Nanobody mutations at the surface of a phage head-tail adapter protein

The target was a phage head-tail adapter protein from Bacillales, a type of protein that helps join a phage's capsid to its tail.

Target sequence: MNEILFFPVVTTTKDELNQVEISEDFTRQVFCEKESISQDEFFKAGQNGFKPKCVLIVHLLDYQEEQKAKYREKEYSIYRTYERDDEKIELYCEVKSGG

Starting nanobody: QVQLVESGGGLVQAGGSLRLSCAASGRSGSFLAMGWYRQAPGKQRELVAAISNLGITTYGDFVKGRFTISRGNAKNTVYLQMNSLSVEDTAVYYCAAVRGQSIYPYPLKESEYRYWGQGTQVTVSS

Residues are numbered sequentially along each chain, not by an antibody scheme. The site centred on the target's strand from I78 to E83, flanked by loops and a helix bearing E41, A45 and N48. The starting nanobody laid its CDR3 along this strand, making backbone hydrogen bonds to target Y79, T81 and E83.

All structures and outcomes were computed rather than measured, so every effect on binding is a prediction. Each candidate was made from, and compared with, the best design so far, called the parent.

1. Q101F, in CDR3, was superior by the score and became the parent. The glutamine had held target T81 through backbone hydrogen bonds. Phenylalanine kept these and added packing against target I78, Y79 and T81, suggesting that a nonpolar ring made better use of the strand's surface than a polar amide.

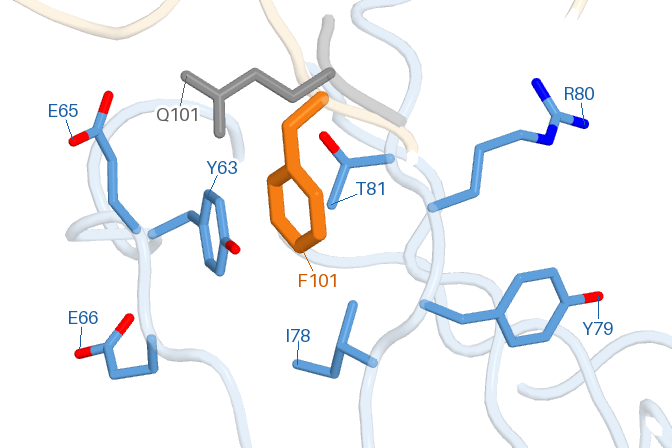
Q101F beside target I78, Y79 and T81, with the old side chain gray, the new one orange and target residues blue. Throughout, dashed lines are the polar contacts of just the one model drawn; some don't hold up in repeat predictions, and the text doesn't count them.

2. S28N, in CDR1, left the score about level, and the parent stayed. Neither serine nor asparagine made a lasting contact with the target, so this exchange of small polar residues had little to act on.

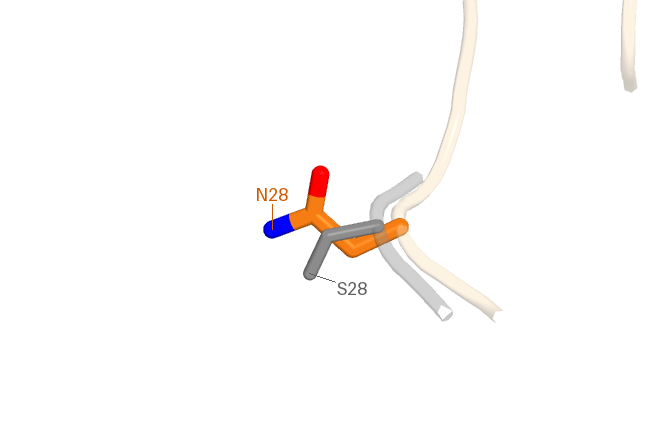
S28N, with no target residue near enough to be drawn.

3. F101Y+Y106R came out roughly even with the parent and was not kept. Tyrosine 101 preserved the backbone bonds to target T81 but lost the phenylalanine's packing. Arginine 106 still lay against target R80 and formed salt bridges with D40 and E41, while coming close to the target's positive K44 and R80. Gains and losses may have cancelled, although neither mutation was tested alone.

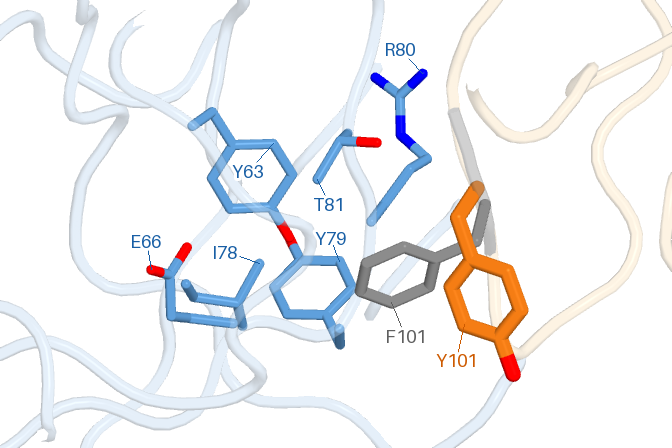
F101Y beside target I78, Y79, R80 and T81.

4. With S102N, the candidate was inferior by the score and was dropped. The parent's serine rested against target R80, between two binder residues bonded to the strand. A larger side chain may have fitted poorly there, but the complex could not be modelled reliably enough to tell.

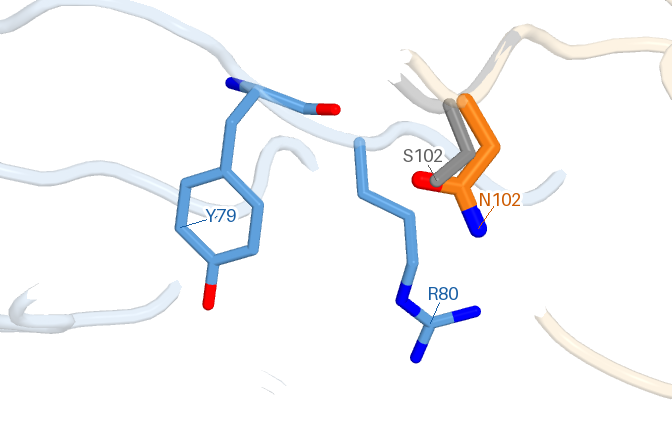
S102N near target Y79 and R80.

5. The score placed R99N+R114K as inferior to the parent. Binder R99 had packed against target E83 and formed a salt bridge with it, while binder R114 had hydrogen-bonded to target Y82 and touched D85. Asparagine could not supply that charge pairing, but with the candidate's placement uncertain, neither mutation could be singled out.

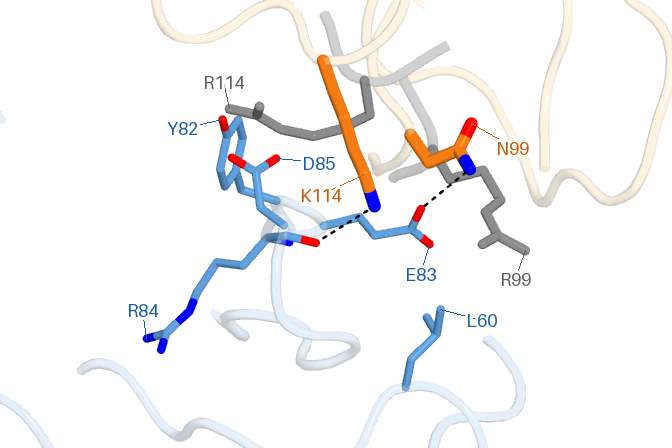
R99N+R114K among target L60, Y82, E83 and D85.

6. R99K+S102G proved far inferior by the score, so the parent still carried Q101F alone. Lysine retained the charge that had paired with target E83, though not arginine's shape, and glycine removed the side chain beside target R80. Glycine may also have loosened CDR3, but no dependable model of the complex emerged to explain the drop.

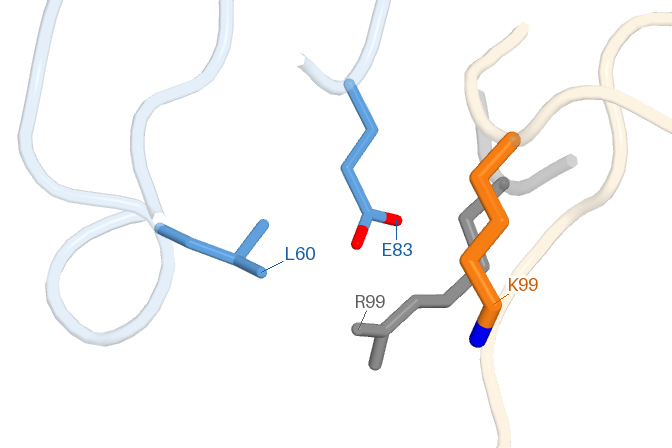
R99K near target L60 and E83.

7. S28N+I103K was far superior by the score, and both mutations were carried forward. Position 28 still had no stable contact, and S28N alone had been neutral, which pointed to I103K. Like isoleucine, lysine packed against target F50 and Y79 and kept the backbone bond to Y79, but it also hydrogen-bonded to target Q67. Its long hydrocarbon stem apparently served the aromatic patch while its amine reached a polar partner. Nearby, binder F101 gained contact with Q67. Binder R99 and R114 gained hydrogen bonds to target E83, although R99 lost its packing and salt bridge there and binder V98 left target Y82.

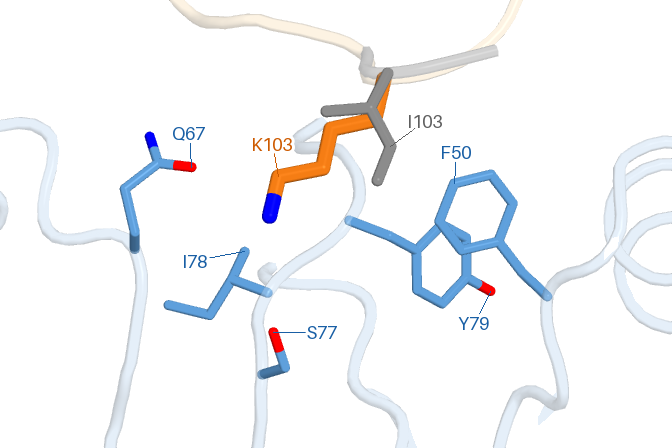
I103K beside target F50, Q67 and Y79.

8. In CDR2, I56L made no appreciable difference to the score and was not retained. Neither isomer engaged the target steadily. Elsewhere, binder R27 gained a hydrogen bond to the backbone of target Y63, and binder F101 lost contact with target Q67.

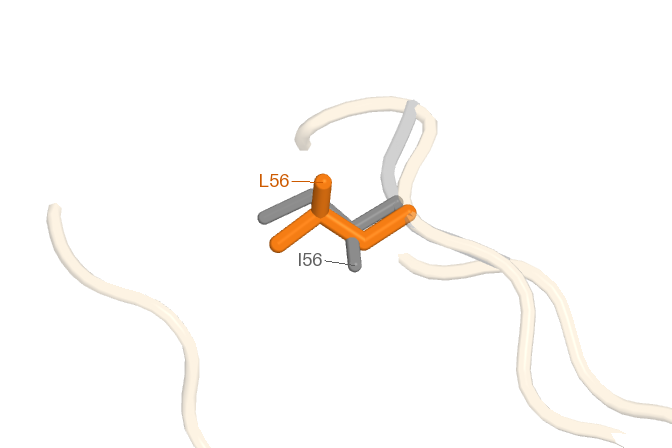
I56L, with no target residue within drawing distance.

9. R114Q gave a candidate that was inferior by the score. Arginine had stretched across target E83, R84 and D85, hydrogen-bonding to Y82 and to the E83 backbone. The shorter, neutral glutamine kept only the latter bond, and binder F101 also lost some packing. A new salt bridge from binder R27 to target E83 seemingly did not make up the difference, and the parent kept R114.

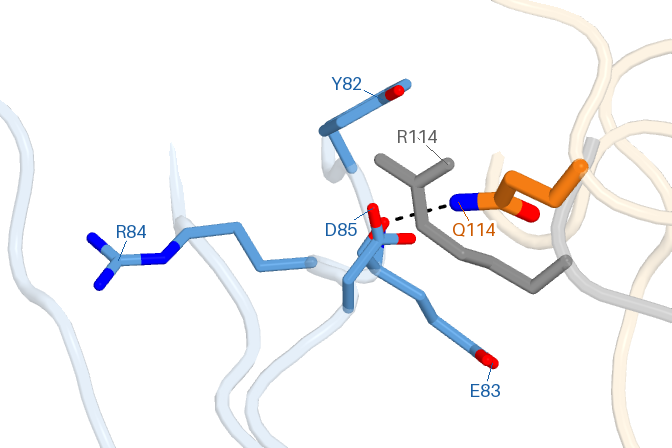
R114Q alongside target Y82, E83, R84 and D85.

10. R27W, in CDR1, emerged as superior by the score and became the new parent. In the previous parent, the arginine had only grazed target L61. Tryptophan settled against target E65, and binder R99 gained packing on target L60. A broad ring probably offered this loop a steadier surface than a flexible, charged side chain had.

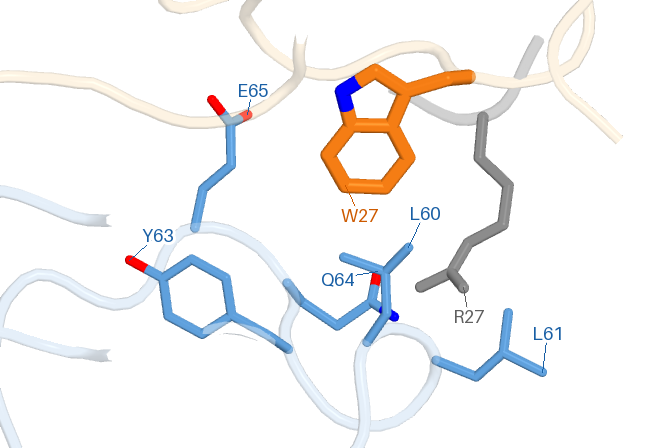
R27W near target L60, L61, Q64 and E65.

11. Y115K was inferior by the score and was set aside. Tyrosine had both packed against target E83 and hydrogen-bonded to it, whereas lysine found no lasting partner despite its complementary charge. Binder R99 regained its salt bridge to E83, but the ring and its hydroxyl appeared to be worth more.

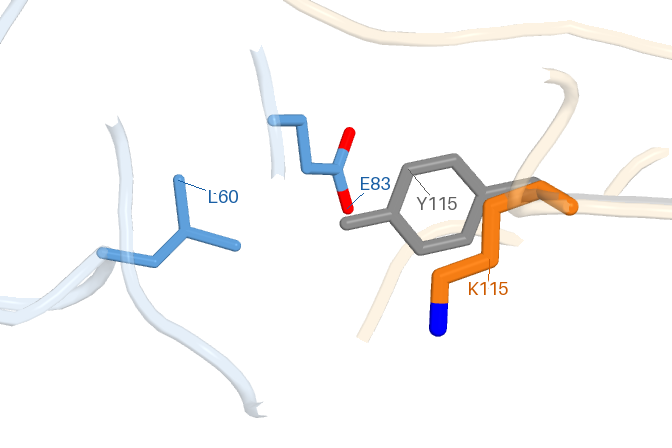
Y115K near target L60 and E83.

12. By the score, Y106W was inferior too, and the tyrosine stayed. Both rings packed against target R80, so the contacts did not explain the loss. The bulkier indole may simply have been harder to accommodate.

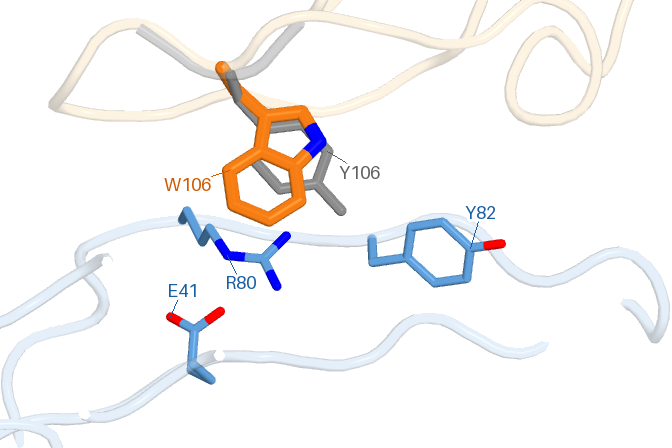
Y106W beside target E41, R80 and Y82.

13. K103I+R114K turned out far inferior by the score and was discarded. Isoleucine 103 kept its contacts with target F50 and Y79 but gave up the hydrogen bond to Q67, and binder F101 lost packing on target Q67 and Y79. Lysine 114 still bonded to target Y82 and added a salt bridge to D85, but lost R84 and the bond to the E83 backbone. Undoing I103K plausibly accounted for much of the decline, though the shares could not be separated.

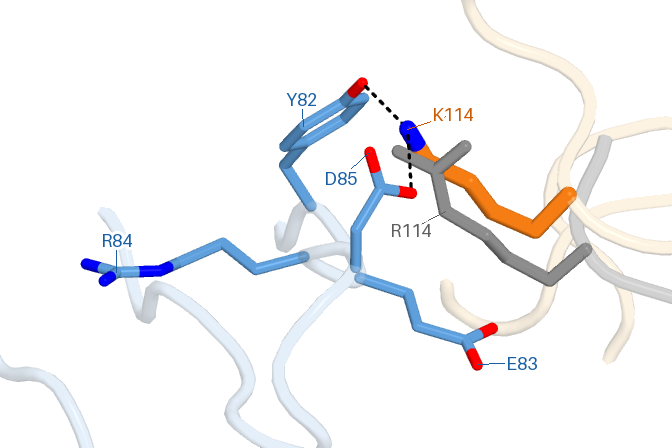
R114K alongside target Y82, E83, R84 and D85.

14. S30M scored about the same as the parent, which stayed in place. The backbone hydrogen bond to target E65 survived, while serine's additional bond to E65 gave way to methionine packing. The backbone interaction may have mattered more here than the kind of side chain.

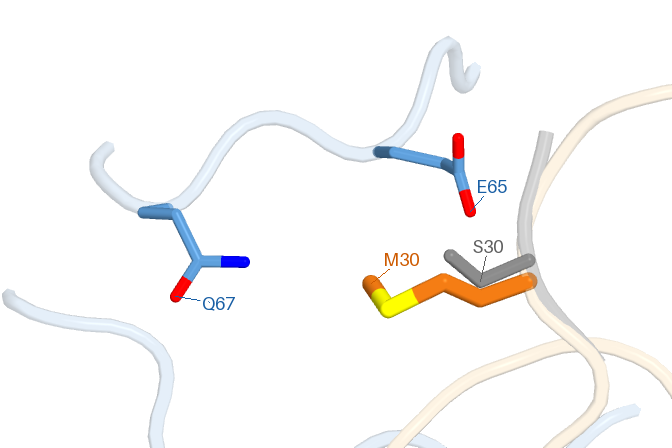
S30M near target E65 and Q67.

15. The score was little changed by V98S, and it was not adopted. Valine had packed against target E83, which serine only brushed. New contacts from binder W27, R99 and F101 to target Q64, Y63 and E65, respectively, may have offset that loss.

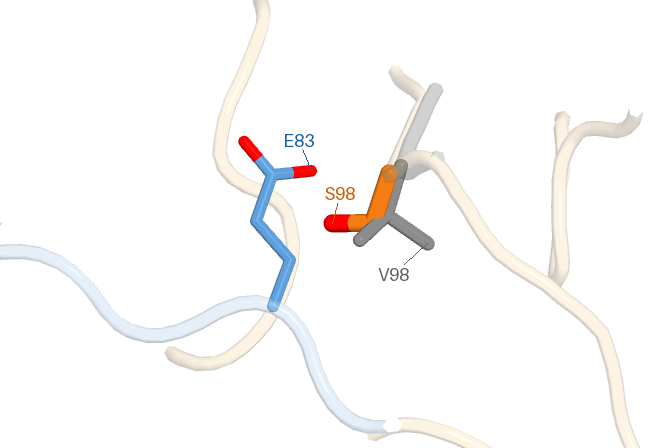
V98S beside target E83.

16. G29F+R114K was far inferior by the score, leaving the parent unchanged. Glycine 29 had lain just within reach of target E65, and phenylalanine made no stable contact. Binder S30 lost both hydrogen bonds to E65, which met binder N28 and F31 instead, suggesting a rearranged CDR1. Lysine 114 again gained a salt bridge to target D85 while losing R84 and the E83 backbone bond. Either mutation could have contributed.

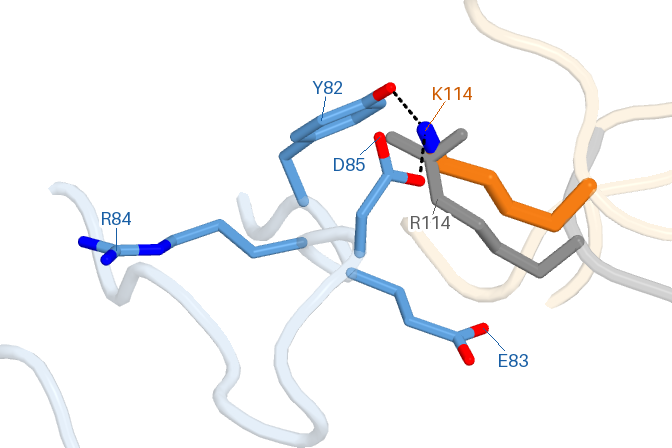
R114K with target Y82 through D85.

17. The single mutation G29L was likewise far inferior by the score and was not kept. Leucine found no steady partner where glycine had skimmed target E65. Binder S30 again lost both bonds to E65, although binder W27 and F31 made new contacts with it, and binder F101 lost target Q67. Since both bulky replacements cost the same two bonds, glycine probably allowed a loop shape that presented S30 to the target.

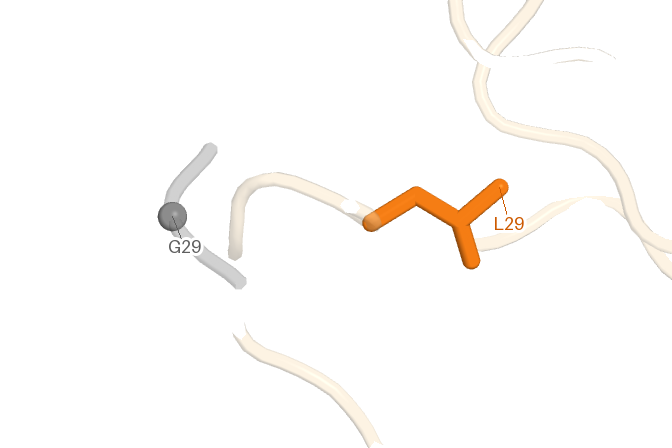
G29L, with the old binder laid onto the new pose and no target residue close enough to be drawn.

The best design was candidate 10, carrying R27W+S28N+Q101F+I103K. It was far superior to the start by the score, and its interface was predicted with confidence.

Final nanobody: QVQLVESGGGLVQAGGSLRLSCAASGWNGSFLAMGWYRQAPGKQRELVAAISNLGITTYGDFVKGRFTISRGNAKNTVYLQMNSLSVEDTAVYYCAAVRGFSKYPYPLKESEYRYWGQGTQVTVSS

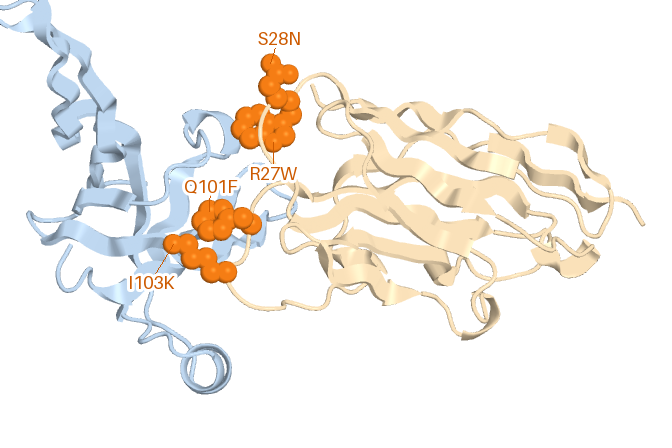
The final complex, with the target pale blue, the binder pale orange and the side chains that differ from the start as orange spheres.

Against this target, the predictions favored a CDR3 paired through its backbone with target Y79 and T81. Along that stretch they preferred a nonpolar ring at binder position 101 to cover the strand, and lysine at 103 to cross target F50 and Y79 and reach Q67. Binder Y104, never varied, linked the target's helix to the strand, while binder S102 and Y106 lay against target R80. Toward the strand's acidic end, the predictions favored arginine at binder 114 and tyrosine at 115, each combining packing with hydrogen bonds, with binder R99 alongside. In CDR1 they favored a large aromatic at 27 and glycine at 29, with the backbone at 30 bonded to target E65.

Binder positions 28, 30, 56 and 98 tolerated the substitutions tried. The predictions argued against bulk at 29, asparagine at 102, tryptophan at 106, glutamine at 114 and lysine at 115. Every candidate that replaced R99 or put lysine at 114 also fared worse, though always with a second mutation present. Charge pairing alone was a poor guide to predicted binding, since several candidates gained a salt bridge without improving.